# Mutating a minibinder against an AraC-type arabinose-binding/dimerisation domain

The target is an AraC-type arabinose-binding/dimerisation domain-containing protein from the Terrabacteria group, and the sequence may represent just one domain of it.

Target sequence: MAQWRPDDSLLDRNAKGELKGARKVNEVLRKGGIRRANRVTTSRDPGMTAAKNALKRTGMPAGVEQWQLPVALPLDNLLVFTSRMKRGAAVPEHVHRVWVFRVIITGSLKYGGQTLKPGDWMLVPPGQSYSIKAGSGGCTILYAHCMVPEPPAPPGPGPSRLPSG

Starting minibinder: MKRRRKEAEEAMKQAMEQLKKYKREYKKADGNGDSYERYAELSEKMIEAQIIIIIALFIIMQADDDDDR

Folding the sequences together gives this model.
């Protein structure tokens, strides 16, 4: 039975250690002429709608849309997205190799027997299998991949390796 | 509304600085051969800082949406 799986390629790092997702945001902003200045920026600034649309992910389950946030954060271990789930949409059982954090912006999200409402959140550790379903009115979500260094392996008979960071 | 956004922006800035600090501490601990427990502690502090950043972004996005009214 074929099972939907997330596309984790945005987590891939190049030889310099830069996340593919972060490089994609920077490239989209650059191509759109969006300059970083020490001033207030908003989603209403010229070019931001086009930048968001250029950052839309593909391969999402039916009724689920997700975009990278079109903001270049000066961090190499956090990717931020917004997500929209239509009524009836579900993300089937899956895992991530990083921490996943969600905050409900509008509507509701169901996890197990719980209904999460605006301001509620869920945090999923790496390797934990889970599924989610939009509430009856759908939902919008602030979503993040949170990367932390993996602790060194416990001492053993073979050589130990430090986590990549 | 503007006060809440300002507080969220300051919290985000502080959390980003903390995250950079913990990353440096991780590198130093690695070079010193520190214990597995120290690495785990630093990793937990990094995830906590990331959560604060995301909550701050949520607050900022809500203030931005209110300004549309």
């Amino acid at each position: 039975m074929a099972q939907w799986r997330p596309d984790d390629s945005l987590l891939d790092r190049n030889a310099k250690g830069e996340l593919k997702g972060a490089r994609k945001v920077n490239e989209v902003l650059r191509k759109g002429g969006i300059r970083r200045a020490n001033r207030v920026t908003t989603s209403r600034d010229p070019g931001m709608t086009a930048a968001k649309n250029a950052l839309k992910r593909t391969g999402m389950p039916a009724g689920v849309e997700q975009w990278q946030l079109p903001v270049a954060l000066p961090l190499d271990n956090l990717l931020v997205f917004t997500s929209r789930m239509k009524r009836g949409a579900a993300v089937p059982e899956h895992v991530h190799r990083v921490w996943v954090f969600r905050v409900i912006i509008t509507g509701s999200l169901k996890y197990g027997g719980q209904t999460l409402k605006p301001g509620d959140w869920m945090l999923v550790p790496p390797g934990q299998s889970y599924s989610i379903k939009a509430g009856s009115g759908g939902c919008t979500i602030l979503y993040a991949h949170c990367m932390v260094p993996e602790p060194p392996a416990p001492p053993g008979p073979g050589p130990s390796r430090l986590p990549s960071g | 509304m503007k006060r809440r956004r300002k507080e969220a922006e300051e919290a985000m800035k502080q959390a980003m600085e903390q995250l950079k600090k913990y990353k440096r501490e991780y590198k130093k601990a690695d070079g010193n051969g520190d214990s597995y427990e120290r690495y785990a502690e630093l990793s937990e502090k990094m995830i906590e800082a990331q959560i604060i950043i995301i909550i701050a972004l949520f607050i900022i996005m809500q203030a931005d949406d209110d300004d549309d009214r």

Every structure and binding outcome described here was predicted by computation, and none was measured.

## 1. I54Y

With I54Y, predicted engagement of the target was reduced relative to the starting design, our first reference. The mutation put a large aromatic side chain with a hydroxyl in place of an isoleucine in the binder's second helix. Neither sequence could be placed reliably on the target, so there were no trustworthy contacts to explain the difference.

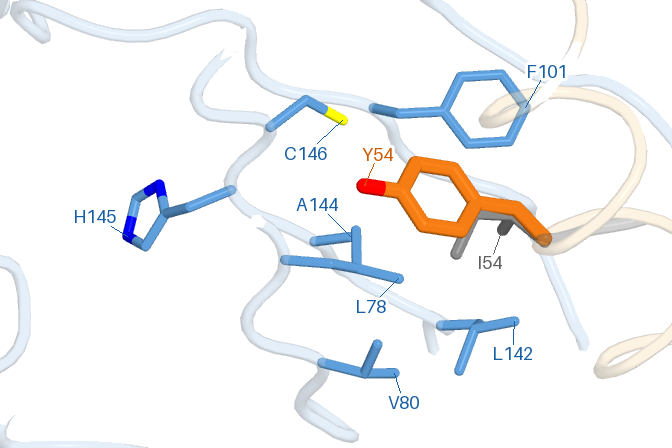
Close-up of I54Y near target Leu78, Val80, Phe101, Leu142 and Ala144, with the old side chain in gray, the new one in orange and target residues in blue. Each close-up shows one of several predicted models, with close polar atoms joined by dashes; the text follows the consensus of the predictions, so the two can differ.

## 2. I54D

For binding to the target, I54D was predicted to be detrimental. Aspartate is short, charged and poor at supporting a helix, any of which might have mattered. The binder's position was again uncertain, however, so I could not tie the result to a contact. The starting design remained the reference.

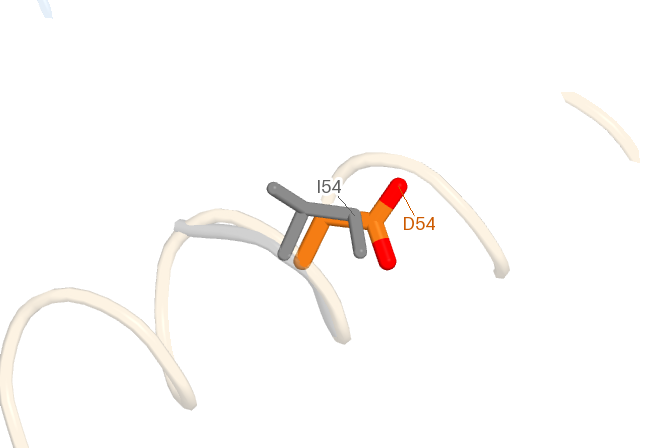
Close-up of I54D, with the old binder laid onto the new pose and no target residue near enough to be drawn.

## 3. S43R

Introducing S43R into the binder greatly raised its predicted affinity. Where the serine version had no well-defined binding mode, the variant settled onto the target. Arg43, in the second helix, lay against target Val148 and Pro151 and hydrogen-bonded to the backbone of Pro149.

Arginine seems well matched to this proline-rich loop. Its long aliphatic stem can cover nonpolar side chains while its guanidinium group donates to an exposed carbonyl, and serine is too short to do both. That probably helped fix the binder in place. The variant became the reference.

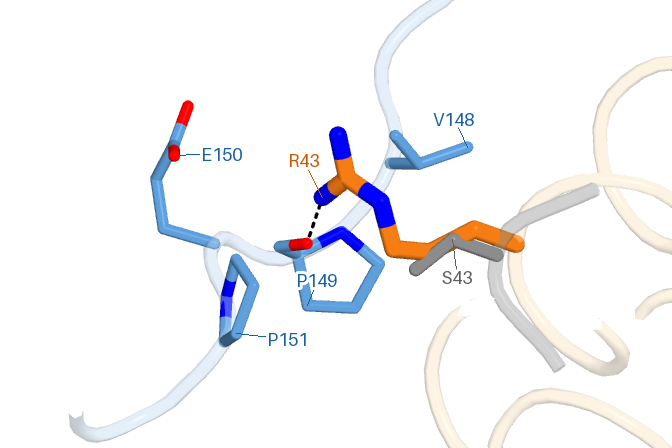
Close-up of S43R with target Val148, Pro149, Glu150 and Pro151.

## 4. L19R+I53L+I54Q

The L19R+I53L+I54Q combination sharply reduced predicted affinity, and I could no longer trust the pose. In the reference, Leu19 in the first helix rested on target Leu75, and Ile53 on target Leu78. Ile54 sat in a hydrophobic patch on the target's strands, formed by Leu78, Val80, Phe101, Leu142 and Ala144.

A glutamine there would have had to bury its amide with little to hydrogen-bond to, which made I54Q a natural suspect. But Arg19 also brought a charge to a nonpolar contact, and Leu53 changed the shape of another, so the cause was not isolated. None of these mutations was kept.

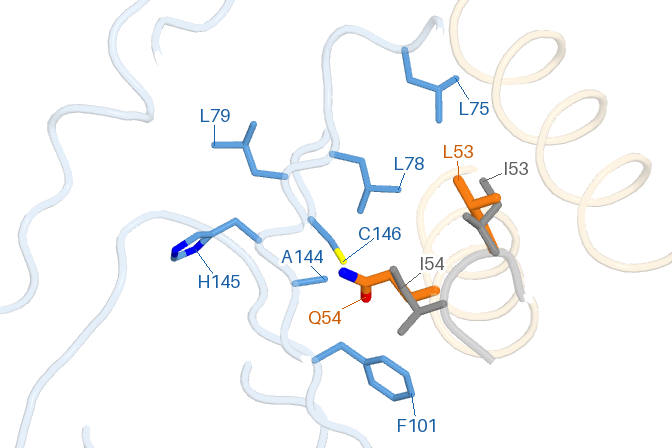
Close-up of I54Q and I53L, with the variant laid onto the earlier design's pose, showing target Leu75, Leu78, Phe101 and Ala144.

## 5. M12W+Q62L

When M12W+Q62L was modelled, it came out behind the reference and lacked a dependable pose. Both original residues were peripheral: Met12 in the first helix only grazed target Leu73, and Gln62 in the second just reached target Ile105. Making these edges more hydrophobic brought no predicted benefit. The bulky indole may have been hard to accommodate, but such faint contacts did not really explain the loss, and the pair was dropped.

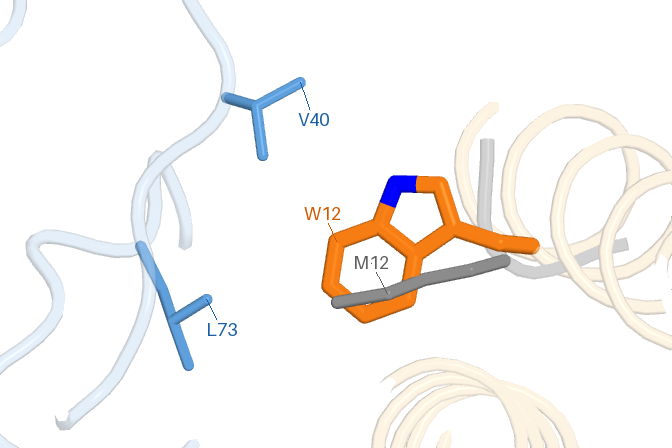
Close-up of M12W with target Val40 and Leu73.

## 6. I51Y

Given I51Y, the expected binding was greatly diminished. Ile51, in the second helix, had been seated against target Phe101 and Leu123, whereas with tyrosine the binder had no convincing placement. Since this was a single mutation, the sensitivity clearly belonged to position 51. I inferred that the site had room for a compact aliphatic group, but not for a long, rigid ring ending in a hydroxyl. Ile51 stayed.

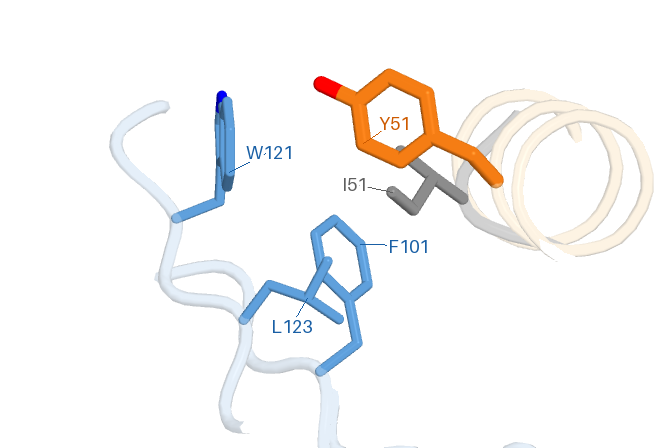
Close-up of I51Y with target Phe101, Trp121 and Leu123.

## 7. K23V+Y36L+A63V

With K23V+Y36L+A63V, predicted engagement was comparable to that of the reference. In the first helix, replacing Lys23 removed a salt bridge to target Asp76 and left a valine that only brushed target Asn77. In the second, Leu36 met target Pro152 where the tyrosine had made no consistent contact, and position 63 had no stable partner as either alanine or valine.

Elsewhere, binder Leu19 came against target Asn77, and binder Gln50 gained a hydrogen bond to that residue's backbone. These gains may have offset the lost salt bridge, or the changes may all have mattered little. The reference was unchanged.

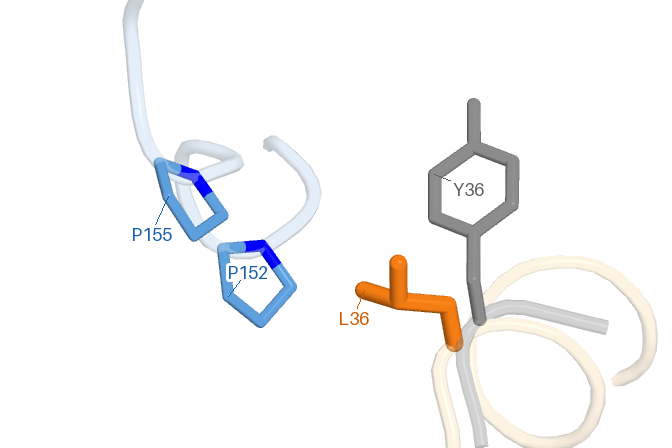
Close-up of Y36L with target Pro152 and Pro155.

## 8. I47M+I54E+D64E

For binding, I47M+I54E+D64E was predicted to be strongly detrimental, and the pose became unreliable. All the mutations lay in the second helix. In the reference, Ile47 contacted target Trp99 and Val148, Asp64 lay against target Arg44, and Ile54 occupied the hydrophobic patch around target Val80 and Phe101.

Met47 and Glu64 preserved the general chemistry of their positions, whereas Glu54 would have driven a carboxylate into a nonpolar site. It was the likeliest cause, though not separable from the others. Tyrosine, aspartate, glutamine and glutamate at position 54 had now all appeared in poorer variants, consistent with a need for an aliphatic residue. The variant was discarded.

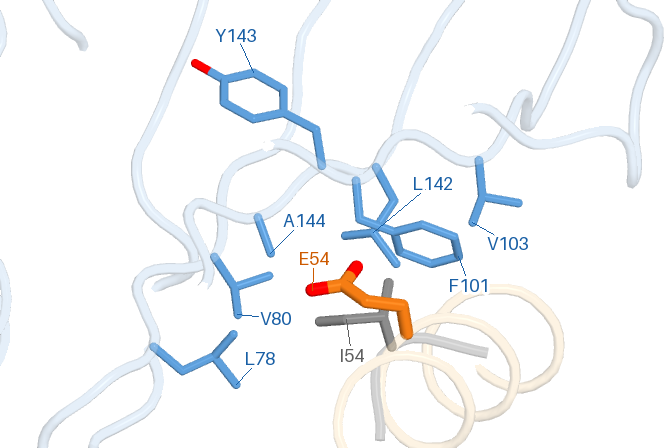
Close-up of I54E with target Leu78, Val80, Phe101, Leu142 and Ala144.

## 9. F58L

Introducing F58L lowered the binder's predicted affinity. Phe58, in the second helix, had spanned target Val103, Ile105 and Gly119. Leucine still reached Val103 and Ile105, but not Gly119. Binder Ile54 also lost touch with target Val80, and binder Met61 with target Leu142.

A glycine leaves an open stretch of surface that a flat ring can cover well. The smaller leucine apparently underfilled this site and let the neighbouring packing loosen, so hydrophobicity alone was not enough. Phe58 was retained.

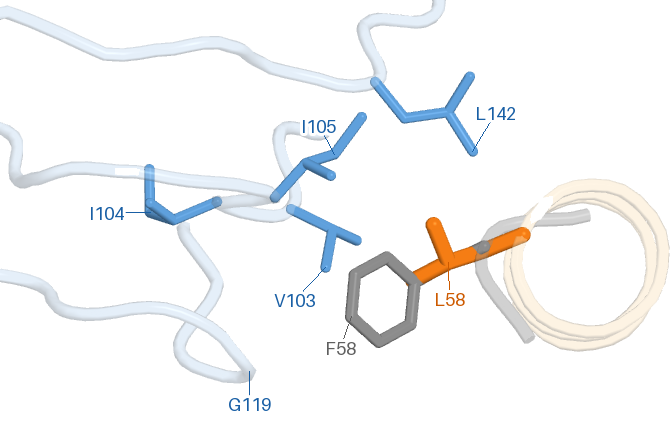
Close-up of F58L with target Val103, Ile105, Gly119 and Leu142.

## 10. I47L

The I47L substitution enhanced predicted affinity. The isoleucine had touched target Trp99 and Val148; leucine kept Trp99 but exchanged Val148 for Leu123 and Cys146 on the target's strands. Binder Gln50 gained a hydrogen bond to the backbone of target Asn77, while binder Met46 lost contact with target Val148.

The two isomers have the same volume, so I read this mainly as a matter of shape. Leucine branches one carbon farther from the backbone, which may have let it sit better against the strands, and it is also more comfortable in a helix. This variant became the reference.

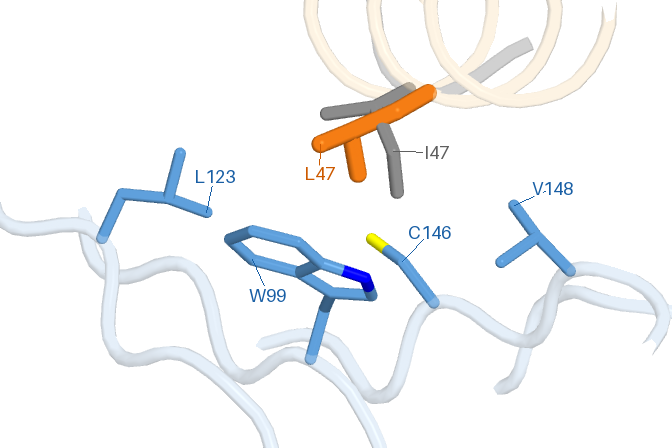
Close-up of I47L with target Trp99, Leu123, Cys146 and Val148.

## 11. L47V+L57I

In the prediction, L47V+L57I finished behind the reference. Val47 held on to target Trp99 and Leu123 but fell short of Cys146. Farther along the second helix, Leu57 had made only glancing contact with target Leu69, Val80 and Leu142, whereas Ile57 packed properly against Leu142 alone. Binder Met46 recovered its contact with target Val148.

The shorter reach of valine offered a plausible explanation, in keeping with the earlier advantage of leucine at position 47. Still, this variant could not separate the two mutations, and neither was adopted from it.

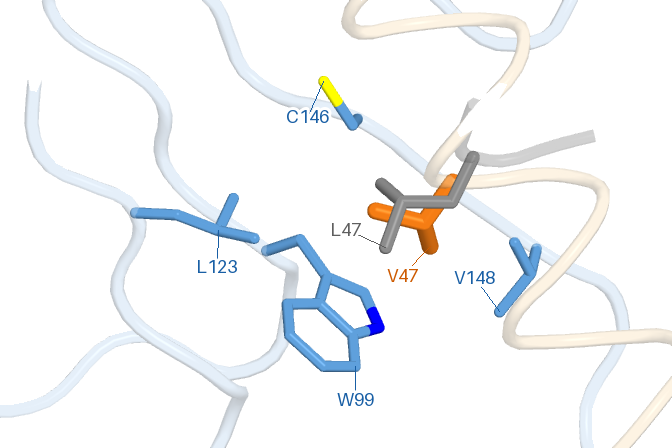
Close-up of L47V with target Trp99, Leu123, Cys146 and Val148.

## 12. Q50F

With Q50F in place, the expected binding was much weaker. Gln50, in the second helix, had hydrogen-bonded to the backbones of target Asn77 and Met147 while lying against Leu78 and Cys146. Phenylalanine touched all of these residues and Val148 too, but could not make the hydrogen bonds. Binder Ile51 also lost its contact with target Leu123.

The glutamine amide had bridged two loops of the target. A ring in its place probably covered polar backbone groups without satisfying them, and may have pushed the helix slightly out of position. Broader contact did not make up for that, and Gln50 stayed.

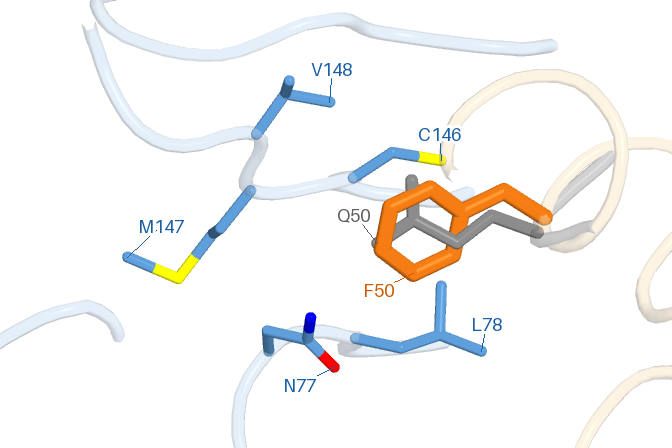
Close-up of Q50F with target Asn77, Leu78, Cys146, Met147 and Val148.

## 13. K20N+I55K+L57R

Under K20N+I55K+L57R, predicted engagement fell far below that of the reference, with no credible binding mode remaining. Lys20 in the first helix had only skimmed target Pro74. In the second helix, Ile55 had rested on target Phe101, and Leu57 had lightly touched target Leu69, Val80 and Leu142.

Lys55 and Arg57 would have brought positive charges to the hydrophobic surface on either side of binder Ile54. The cost of stripping water from them seemed a likelier cause than the change at position 20, although the individual effects were unresolved. The reference stood.

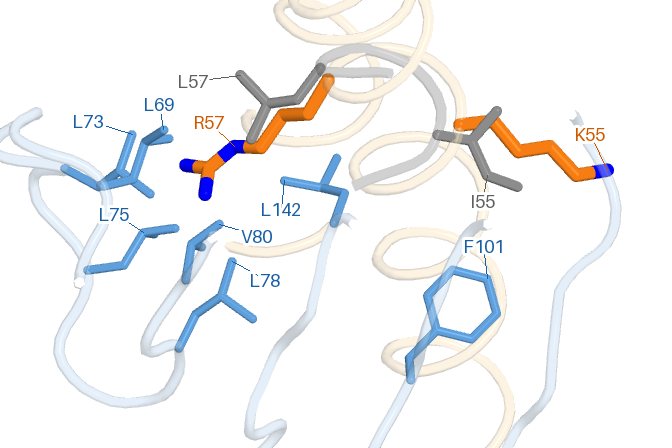
Close-up of L57R and I55K, with the variant laid onto the earlier design's pose, showing target Leu69, Val80, Phe101 and Leu142.

## 14. M16I+D34G+I55L

For binding to the target, M16I+D34G+I55L was predicted to be beneficial. In the first helix, Met16 had contacted target Pro74, and Ile16 added Leu75. Leu55 kept the contact with target Phe101 that isoleucine had made. Position 34, in the loop between the binder's helices, had no persistent target contact before or after. In addition, binder Lys20 now packed against target Pro74, and binder Leu57 against target Leu69.

The branched Ile16 may have fitted the target's nonpolar loop more snugly, while glycine could have eased the binder's turn and leucine favored its helix. No single mutation could be credited. All three were carried into the new reference.

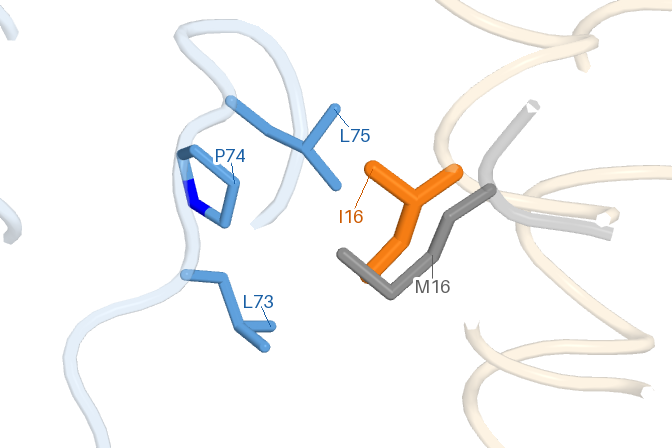
Close-up of M16I with target Leu73, Pro74 and Leu75.

## 15. D30V+L57I

Introducing D30V+L57I raised the predicted affinity. Asp30, in the first helix, had no regular partner on the target, but Val30 packed against target Pro152. Binder Tyr36 also engaged that loop, lying on Pro151 and hydrogen-bonding to the backbone of Pro152. Ile57 kept the leucine's contacts with target Leu69 and Val80 and added Leu142.

Proline rings offer a nonpolar surface that should suit valine better than a carboxylate. L57I had earlier been part of a poorer variant, which suggested either that L47V had caused that loss or that Ile57 depended on its surroundings. Its own contribution remained uncertain, and both mutations entered the reference.

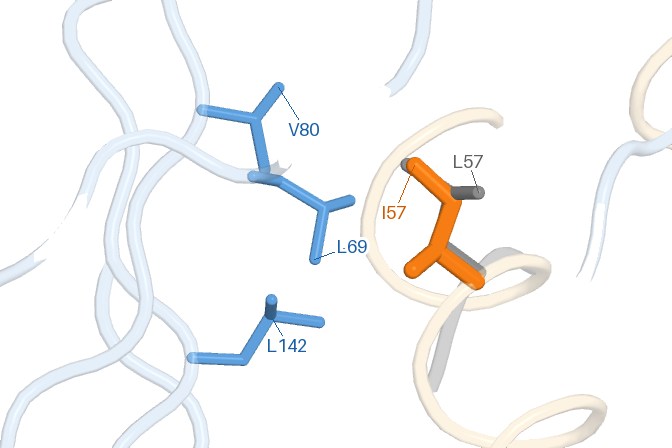
Close-up of L57I with target Leu69, Val80 and Leu142.

## 16. L19N

The L19N substitution was roughly neutral for predicted affinity. Leu19 had packed against target Leu75 and Asn77, and asparagine replaced that packing with a hydrogen bond to Asn77. Meanwhile binder Gln50 lost its bond to the Asn77 backbone, and binder Ile57 lost contact with target Leu69. The new polar interaction apparently about balanced these losses, as might happen at a site with both polar and nonpolar neighbours. Leu19 was kept.

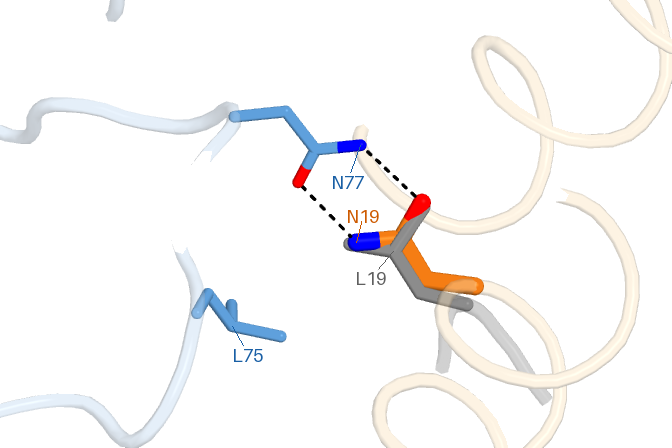
Close-up of L19N with target Leu75 and Asn77.

## The final design and what the target wants

The best design was variant 15, which carried M16I+D30V+D34G+S43R+I47L+I55L+L57I. It had a well-defined modelled interface and was predicted to bind far better than the starting design.

Final minibinder: MKRRRKEAEEAMKQAIEQLKKYKREYKKAVGNGGSYERYAELREKMLEAQIIIILAIFIIMQADDDDDR

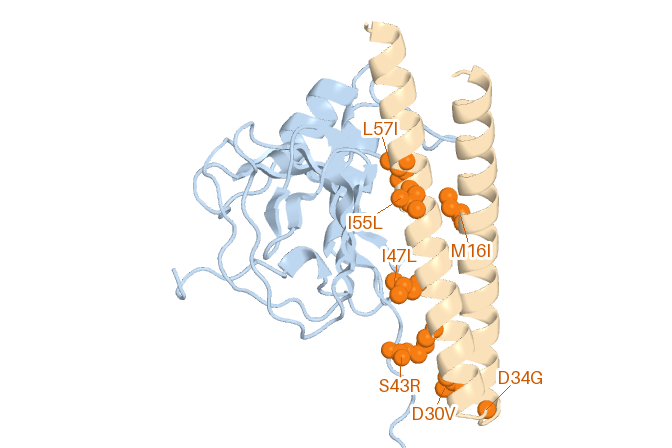
The whole final complex, with the target in pale blue, the binder in pale orange and side chains that differ from the start as orange spheres.

The predictions favored a hydrophobic second helix fitted closely to the target's strands. That meant leucine at binder position 47 against target Trp99, a compact isoleucine at 51 against Phe101 and Leu123, and isoleucine at 54 in the patch around Leu78 and Val80. Position 58 did better with an aromatic ring reaching across target Val103, Ile105 and Gly119. Nonpolar residues at binder positions 53, 55, 57 and 61 completed this face.

The target's loops called for side chains that could hydrogen-bond to backbone. Binder Arg43 at target Pro149, and binder Gln50 between target Asn77 and Met147, had the strongest support from single mutations. Binder Tyr26, Val30, Tyr36 and Tyr39 lined the proline-rich stretch, while Ile16, Leu19 and Lys20 covered target Pro74 and Leu75. Salt bridges joined binder Lys23 to target Asp76 and binder Asp68 to target Arg44, though neither was shown to be essential.

The predictions argued against tyrosine at binder position 51 or 54, shrinking Phe58 to leucine, and trading the Gln50 amide for a hydrophobic ring. They also disfavored polar or charged residues at 54 and, on evidence from a combined variant only, charges at 55 and 57. Position 19 was more forgiving, accepting either leucine or asparagine.